# Reading a Minibinder's Interface with OBP2, One Edit at a Time

The target is OBP2 from *Mythimna*.

Target sequence: MSDFTCIILCALVMSISRVDAGVPLGLGDINAILLDCANKNKVTNDQLRAVVKSQDTTNVNPCFFACLFKKSRFLNGKGDLDVNAGLAYVKQVMPNRPEIAMVENVVKKCESVKNVPVKDGAAGCERAALVVACLVEQKKTLKPK

Starting binder sequence: SPERRARLRGLPPEEREEVVREAGPYLFLSLFAGIGVEMLDDEEAAEDMEDAIDVFLDDFEEQQ

Here is the predicted structure of the unmutated complex.
């Protein structure tokens, strides 16, 4: 009796845990997005470390950022910036993260980039470069904490 | 730290995936919004996340 009951309870717990895995639904996708976009745009791990640790985007193909922004819905298929769509995506795939409020603040300060003319249309690489440049500038305002 | 990173790399795949699980989201956010592990309230948690990001990037390199 107790062994049978334990087996049923363990199966129920594992089922419940897998349903709750909807929160990490986007975590595996995020890793795949990073790998896919870096491979397609020939971005090395040293370049990724430089962006993360020192905000040095100097040698990074801007089409890498366009790839990331398109997969996260910050850019649509036409190459247009859509901050609200991107924030909705981030909140969906990474819910309950305290840093999301900071992301929202910074990204909204860069929304005006959508009005800057670019020449590469749906590719979105020029738009992405402008967004990244703005984001790097906004980090300086986060410095106090 | 190199020592912690070496220990993380030696973990079984399931445990290593669990430890570095949050590293991808922080890397992703830092690429979008110029935020980093210094945004964590706890210095020890920030150091742990930085080590996890380094392990994640090392694994990433092996896949390229």
């Amino acid at each position: 009796m107790s062994d049978f009951t334990c087996i049923i309870l363990c199966a129920l717990v594992m089922s419940i845990s897998r349903v709750d895995a909807g929160v990490p639904l986007g975590l595996g996708d995020i890793n795949a997005i990073l790998l896919d976009c870096a491979n397609k745009n020939k971005v090395t791990n040293d370049q990724l470390r430089a962006v993360v640790k020192s905000q040095d985007t100097t040698n990074v193909n801007p089409c890498f950022f366009a790839c990331l922004f398109k997969k996260s819905r910050f850019l649509n298929g036409k190459g247009d910036l859509d901050v609200n769509a991107g924030l909705a995506y981030v909140k969906q795939v990474m819910p309950n993260r305290p840093e999301i409020a900071m992301v929202e603040n910074v990204v909204k300060k860069c929304e005006s980039v959508k009005n800057v003319p670019v020449k590469d249309g749906a590719a979105g690489c020029e738009r992405a470069a402008l967004v990244v440049a703005c984001l790097v500038e906004q980090k300086k305002t986060l410095k106090p904490k | 730290s190199p020592e912690r990173r070496a220990r993380l790399r030696g973990l079984p795949p399931e445990e290593r995936e669990e430890v570095v699980r949050e590293a991808g989201p922080y890397l992703f956010l830092s690429l979008f919004a110029g935020i980093g592990v210094e945004m964590l309230d706890d210095e020890e948690a920030a150091e742990d996340m930085e080590d996890a990001i380094d392990v994640f990037l090392d694994d990433f390199e092996e896949q390229q």

Every structure and every outcome below is computed, a model's scoring of the modelled interface, and none of it is measured.

## The middle of helix 2

The first mutant is F32I. Phe32 sits in the binder's helix 2, where its ring lies against two target rings, Phe69 and Phe74. The edit trades a flat aromatic for a smaller, branched aliphatic side chain. Carrying F32I, the binder forms an interaction with the target that is predicted to be stronger than that of the running best, which here is the starting design. Ile32 now rests on the target's Leu68 and Phe69, and the whole binder settles a little differently. A compact greasy side chain may suit this patch better than a second large ring. F32I is carried forward.

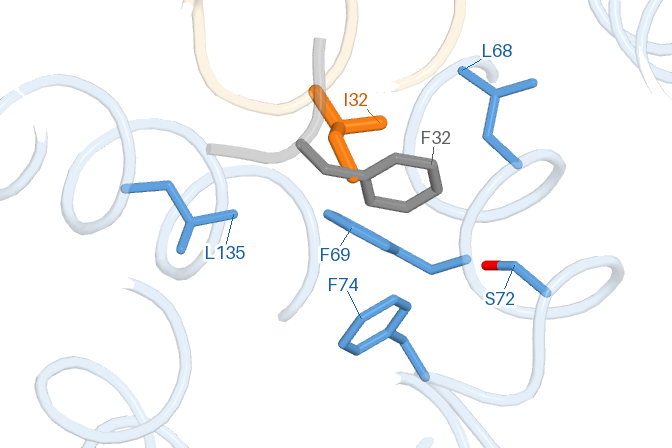
Close-up of F32I, with the old side chain in gray, the new one in orange and the target's Leu68, Phe69, Ser72, Phe74 and Leu135 in blue. These views use one predicted model apiece and draw its polar contacts as dashes; the discussion ignores those that don't recur across predictions.

The next mutant, V20L, is also in helix 2. Val20 only grazes the target's Asn31, and the edit lengthens the side chain while keeping it hydrophobic. The predicted outcome for V20L is a gain of affinity. Leu20 makes light contact with the target's Leu27 instead. Nearby, the binder's Phe28 regains the target's Ile30, and Leu29 reaches Val90. A likely reason is that the longer side chain finds a greasy neighbor where valine had a polar one. V20L joins the running best.

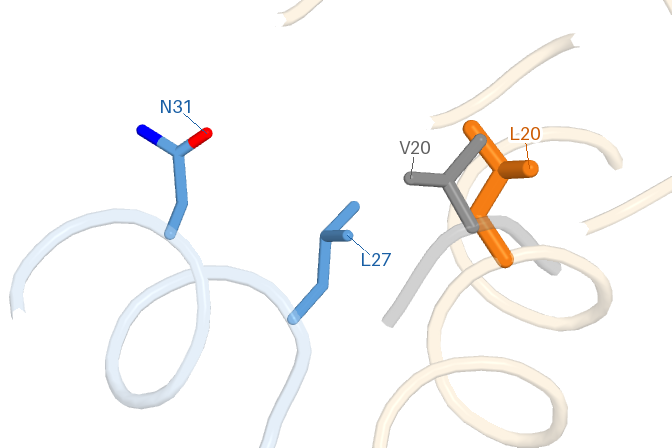
Close-up of V20L, showing the target's Leu27 and Asn31.

## Across helices 2 and 3

This mutant carries two edits, E17Q and L57A. Glu17, in helix 2, lightly touches the target's Leu27, and the edit removes its charge. Leu57, in helix 3, lies against the target's Leu48 and Arg49, while its backbone hydrogen-bonds to Asn45; the edit cuts the side chain to a stub. The binding call for the pair against the target is a predicted loss, and a large one. The binder no longer has a reliable modelled placement, so there are no new contacts to read. Losing leucine's hydrophobic bulk probably matters, but the two edits come together and neither can be blamed alone. The running best is unchanged.

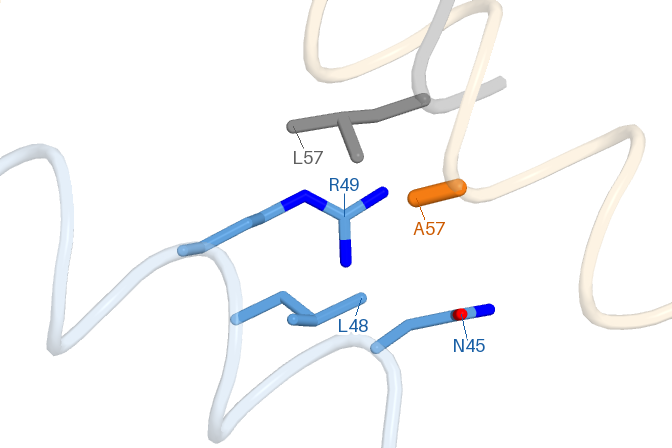
Close-up of L57A, showing the target's Asn45, Leu48 and Arg49.

G24M puts a long, flexible side chain where helix 2 has none. Gly24 just brushes the target's Ile30. The G24M variant's affinity for the target is estimated to be close to that of the running best. Met24 does cover the target's Leu27 and Ile30, but the binder's Phe28 lets go of that same Ile30 and Pro25 leaves Val93. The new contacts may simply be paid for by the lost ones. The edit is not kept.

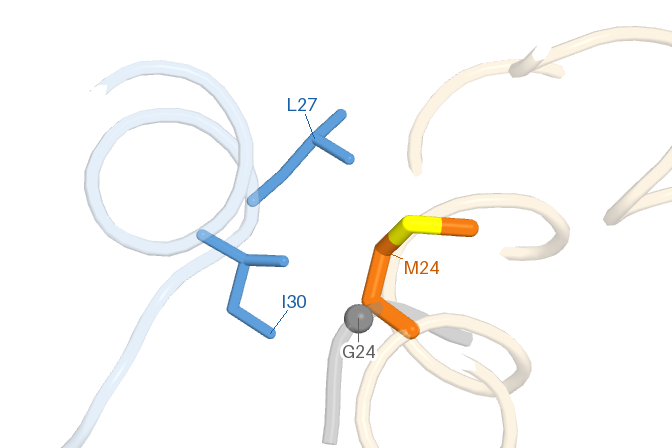
Close-up of G24M, showing the target's Leu27 and Ile30.

The next mutant pairs L29A with D54R. Leu29, in helix 2, nestles against the target's Val90 and Met94. Asp54, in helix 3, forms salt bridges with the target's Arg49 and Lys53, so D54R reverses the charge facing two positive residues. The double mutant is predicted to lose affinity for the target. Ala29 has only faint contact with Glu99 and Val103, and Arg54 holds nothing on the target consistently. Lost hydrophobic bulk and like-charge repulsion could both contribute, and this mutant cannot separate them. The running best stays as it was.

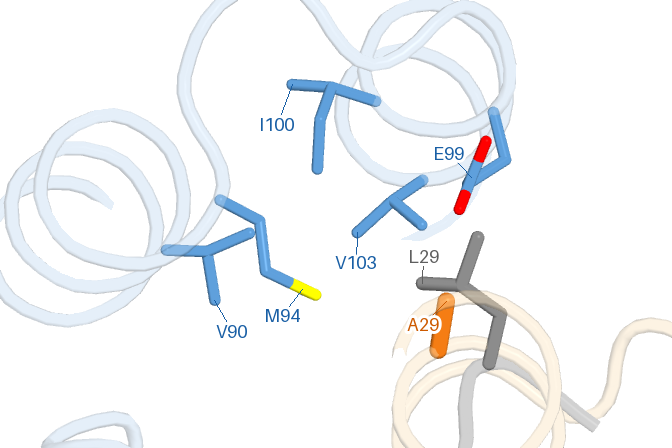
Close-up of L29A, showing the target's Val90, Met94, Glu99, Ile100 and Val103.

## Position 21 and the loop after helix 2

R21I replaces a long, charged side chain in helix 2 with a shorter, greasy one. Arg21 skims the target's Gly26 and Leu27. Carrying R21I, the binder forms an interaction with the target that is predicted to match that of the running best. Ile21 keeps a light touch on Leu27 and little else changes, except that the binder's Pro25 drops Val93. An aliphatic side chain is at home beside leucine, which may offset the lost reach. Arginine stays.

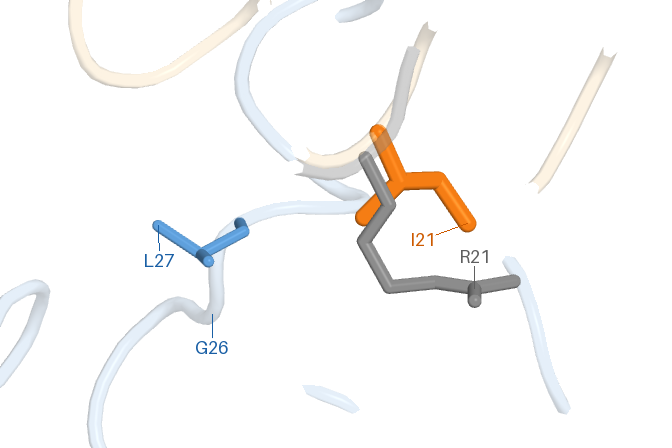
Close-up of R21I, showing the target's Gly26 and Leu27.

V37P falls in the loop that follows helix 2. Val37 has no lasting contact with the target, so the edit mainly concerns the binder's own backbone. For V37P, the predicted outcome is a gain of affinity. Pro37 does not touch the target either, so the contacts do not explain the result. Proline is the most rigid residue, and it may help hold the loop in a suitable shape. V37P is carried forward.

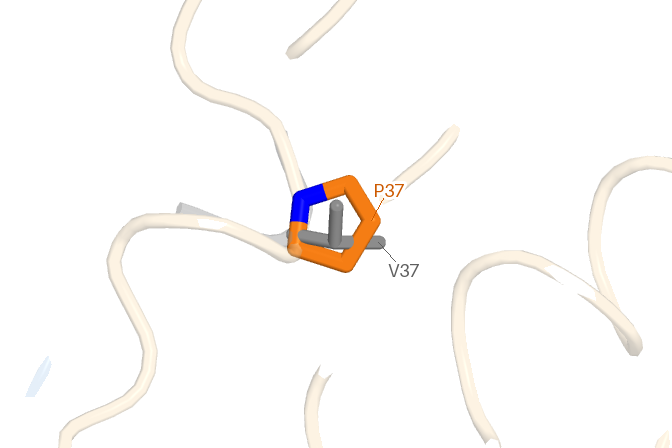
Close-up of V37P, where no target residue is close enough to be drawn.

R21Q returns to position 21, where Arg21 now lies against the target's Leu27. Glutamine is shorter and uncharged but still polar. The binding call for R21Q against the target is a predicted loss. Gln21 still covers Leu27, and the one contact that disappears is between the binder's Leu29 and the target's Val103. Lost charge is not a sufficient reason, since uncharged isoleucine holds level here, and the contacts leave the result largely unexplained. The edit is dropped.

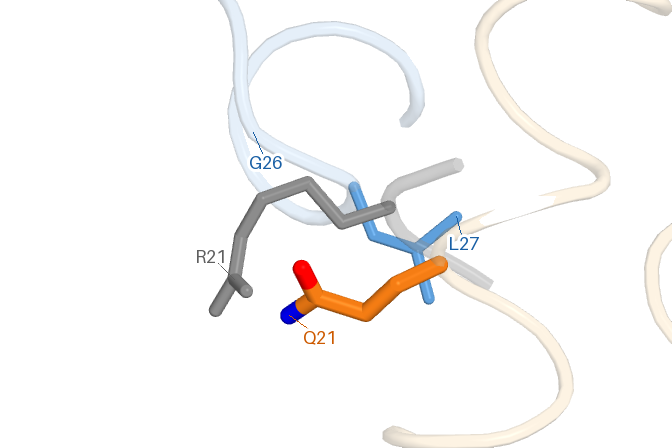
Close-up of R21Q, showing the target's Gly26 and Leu27.

R21P tries proline at the same place, again giving up arginine's contact with the target's Leu27. The R21P variant's affinity for the target is estimated to be far lower than that of the running best. Pro21 keeps no dependable contact, and the binder's Gln63 loses its hydrogen bond to the target's Asn31. Proline has no backbone N–H to give to a helix, so it probably disturbs helix 2 here. Arginine remains.

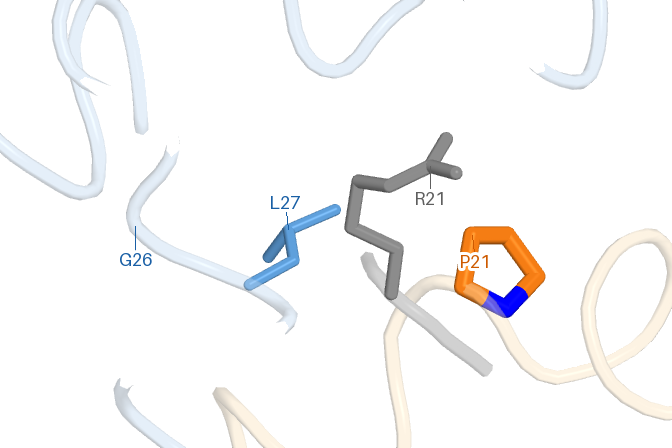
Close-up of R21P, showing the target's Gly26 and Leu27.

## The far end of helix 3

F60V shrinks an aromatic residue in helix 3. Phe60 spreads over the target's Leu34, Leu35, Ala38 and Leu48. The F60V variant is predicted to lose a great deal of affinity for the target. Val60 reaches only Leu35. New contacts appear elsewhere, including some from the binder's Glu38 and Met39 to the target's Lys143, but they do not make up the difference. The simplest inference is that valine is too small to cover this hydrophobic surface. Phe60 is retained.

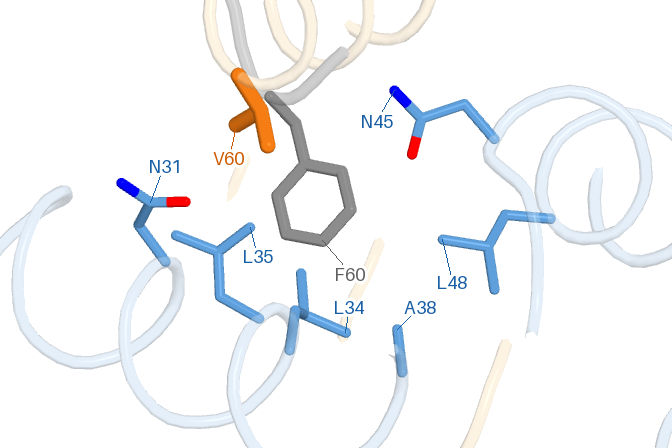
Close-up of F60V, showing the target's Asn31, Leu34, Leu35, Ala38, Asn45 and Leu48.

E61T changes the next residue along. Glu61 lies against the target's Asn45, and threonine is smaller and uncharged but can still hydrogen-bond. Carrying E61T, the binder forms an interaction with the target that is predicted to be far weaker than that of the running best. Yet Thr61 stays against Asn45 and even gains a hydrogen bond to it. Farther off, the binder's Gln63 loses its bond to the target's Asn31. The local contacts do not account for so large a drop. Glu61 is kept.

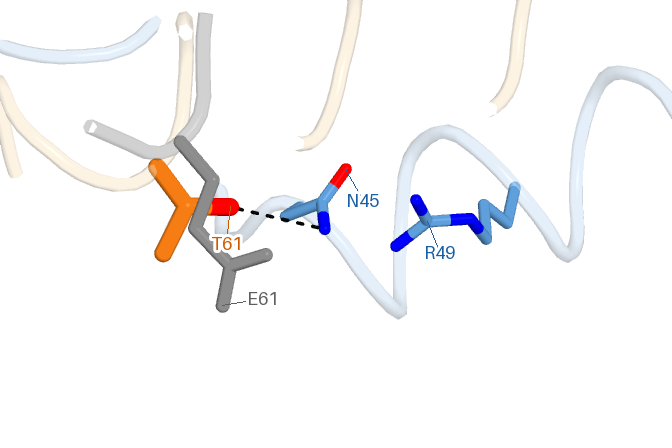
Close-up of E61T, showing the target's Asn45 and Arg49.

## The edge of helix 2 and the binder's first helix

Here P25F and E43P arrive together. Pro25, in helix 2, touches the target's Val93 and Met94; Glu43, in helix 3, has no lasting target contact. One edit removes a proline and adds a ring, and the other introduces a proline. For the pair, the predicted outcome is a gain of affinity. Phe25 covers the target's Met94, Arg97 and Glu99, while Pro43 still touches nothing there. The binder's Leu8 and Val19 also meet the target's Phe4. The broader aromatic surface is a plausible reason, but the credit belongs to the pair. Both edits are carried forward.

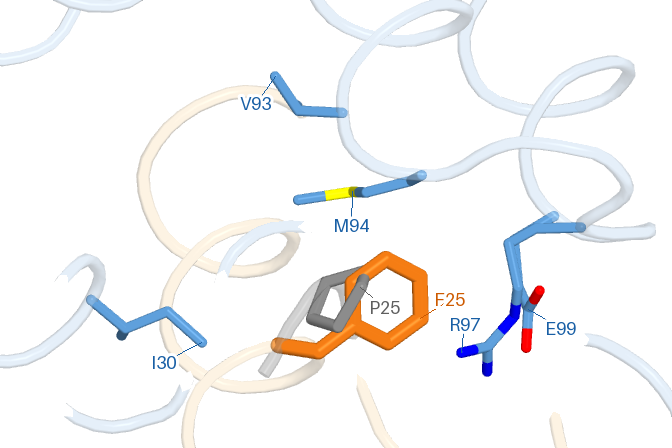
Close-up of P25F, showing the target's Ile30, Val93, Met94, Arg97 and Glu99.

R4N is in the binder's helix 1. Arg4 lightly touches the target's Phe4, and asparagine is shorter and uncharged. The binding call for R4N against the target is a predicted loss. Asn4 has no dependable contact, and the binder's Val19 pulls away from the target's Phe4 and Ile7. The shorter side chain may simply fail to reach Phe4. Arginine stays.

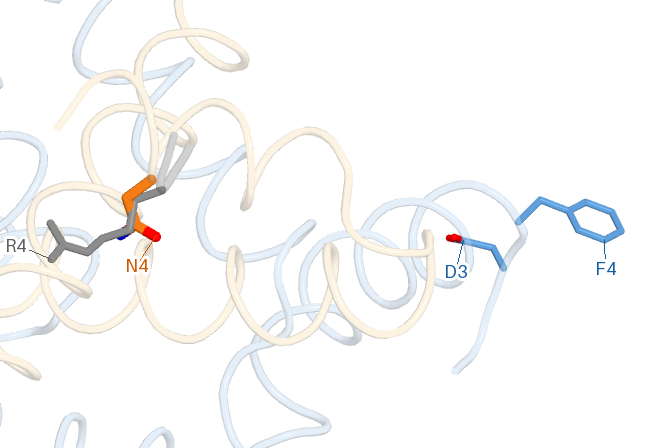
Close-up of R4N, showing the target's Asp3 and Phe4.

R21E reverses the charge at position 21, where Arg21 rests on the target's Gly26 and Leu27. The R21E variant's affinity for the target is estimated to be lower than that of the running best. Glu21 keeps both contacts, adds a salt bridge with the target's Arg18, and its side chain hydrogen-bonds to the backbone of Leu27. Meanwhile, the binder's Phe56 leaves the target's Ile30 and Asn31. The gains at position 21 do not explain the result, though the loss around Phe56 may contribute. The edit is not kept.

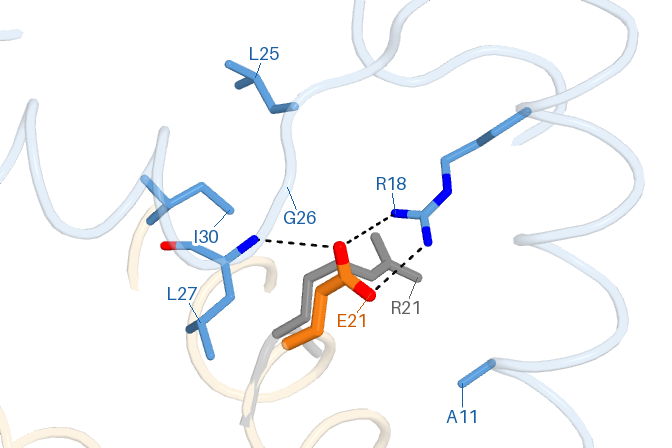
Close-up of R21E, showing the target's Ala11, Arg18, Leu25, Gly26, Leu27 and Ile30.

## Three contact positions revisited

L31Y returns to helix 2. Leu31 sits among the target's Leu48, Val51, Phe64 and Leu68, and the edit adds an aromatic ring with a polar hydroxyl. The L31Y variant is predicted to gain affinity for the target. Tyr31 keeps all four neighbors, adds Leu34, Val52 and Phe65, and its side chain hydrogen-bonds to the backbone of Leu48. Tyrosine probably suits this spot because it offers both a broad hydrophobic face and a polar group. L31Y enters the running best.

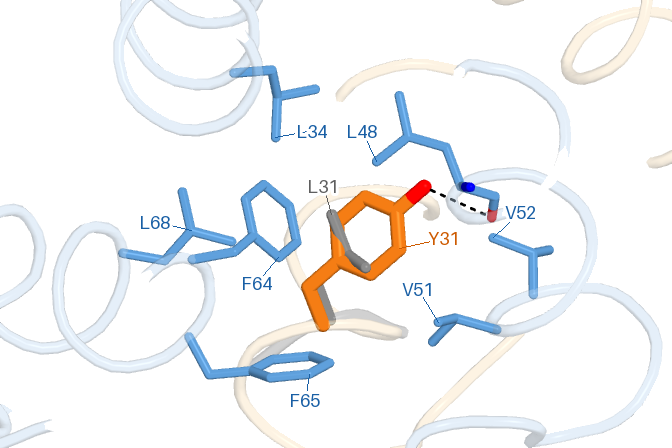
Close-up of L31Y, showing the target's Leu34, Leu48, Val51, Val52, Phe64, Phe65 and Leu68.

F25W exchanges one aromatic for a larger one. Phe25 covers the target's Met94, Arg97 and Glu99. Carrying F25W, the binder forms an interaction with the target that is predicted to match that of the running best. Trp25 holds Met94 and Arg97 but not Glu99. Either ring seems able to cover this patch, and extra size adds no clear advantage. Phenylalanine stays.

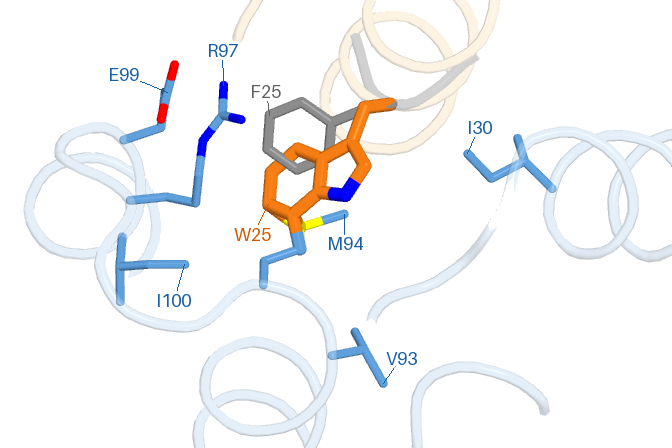
Close-up of F25W, showing the target's Ile30, Val93, Met94, Arg97, Glu99 and Ile100.

L57F enlarges the side chain at position 57, where Leu57 lies against the target's Leu48 and Arg49 and its backbone hydrogen-bonds to Asn45. For L57F, the predicted outcome is a loss of affinity. Phe57 keeps all of this and adds Val52, but the binder's Arg7, Leu8 and Leu11 lose contacts with the target's Asp3 and Phe4. The larger ring may fit only at the expense of contacts elsewhere. Leucine stays.

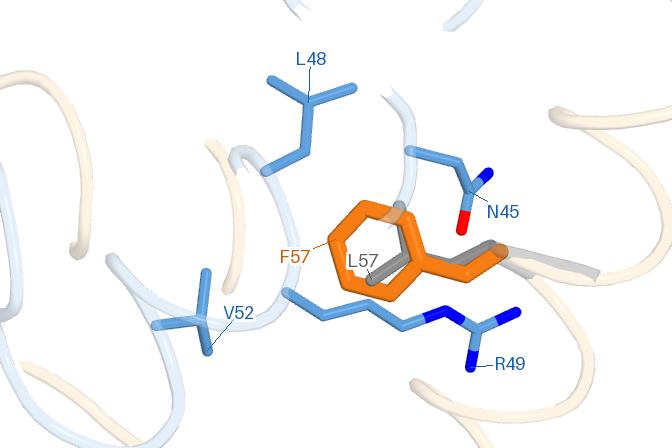
Close-up of L57F, showing the target's Asn45, Leu48, Arg49 and Val52.

## The whole complex

The best design overall is therefore the one carrying F32I, V20L, V37P, P25F, E43P and L31Y. It is predicted to bind far better than the starting design.

Final binder sequence: SPERRARLRGLPPEEREEVLREAGFYLFLSYIAGIGPEMLDDPEAAEDMEDAIDVFLDDFEEQQ

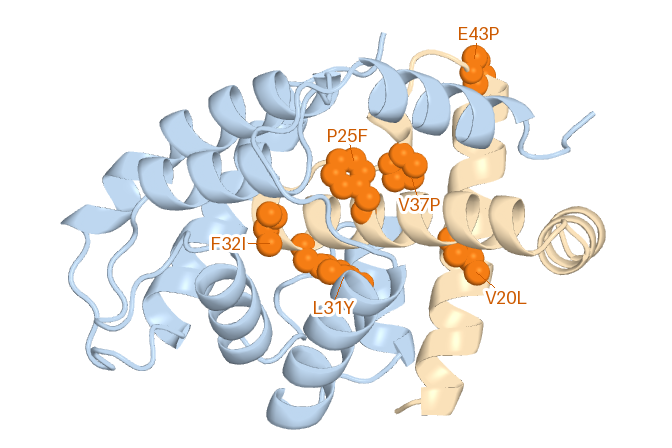
The whole final complex, with the target in pale blue, the binder in pale orange and the side chains that differ from the start as orange spheres.

## What this target wants from a binder

The predictions favor a hydrophobic core with a specific shape at each position. Position 31 favors tyrosine over leucine, 32 isoleucine over phenylalanine, and 20 leucine over valine. Position 60 needs phenylalanine's bulk. Position 57 favors leucine: phenylalanine scores worse, and alanine does much worse, though only alongside E17Q. At position 25 an aromatic serves well, with phenylalanine and tryptophan about equal, but the gain over proline is shared with E43P.

Charge matters at the rim. Acids at 54 and 58 face the target's positive Arg49, and 54 also faces Lys53. Keeping an acid at 54 is sensible, although its reversal is tested only with L29A. Glutamate at 61 and arginine at 4 are also favored over the replacements tried. At 21, arginine and isoleucine are about equal, while glutamine and glutamate fare worse.

Proline depends on its place: favorable in the loop at 37, acceptable at 43 as part of a pair, and very costly at 21 within helix 2. Also best avoided are undersized side chains over the greasy surface, and the assumption that one more contact means tighter binding. G24M, E61T, R21E and L57F all gain contacts at the edited position without any predicted gain in affinity.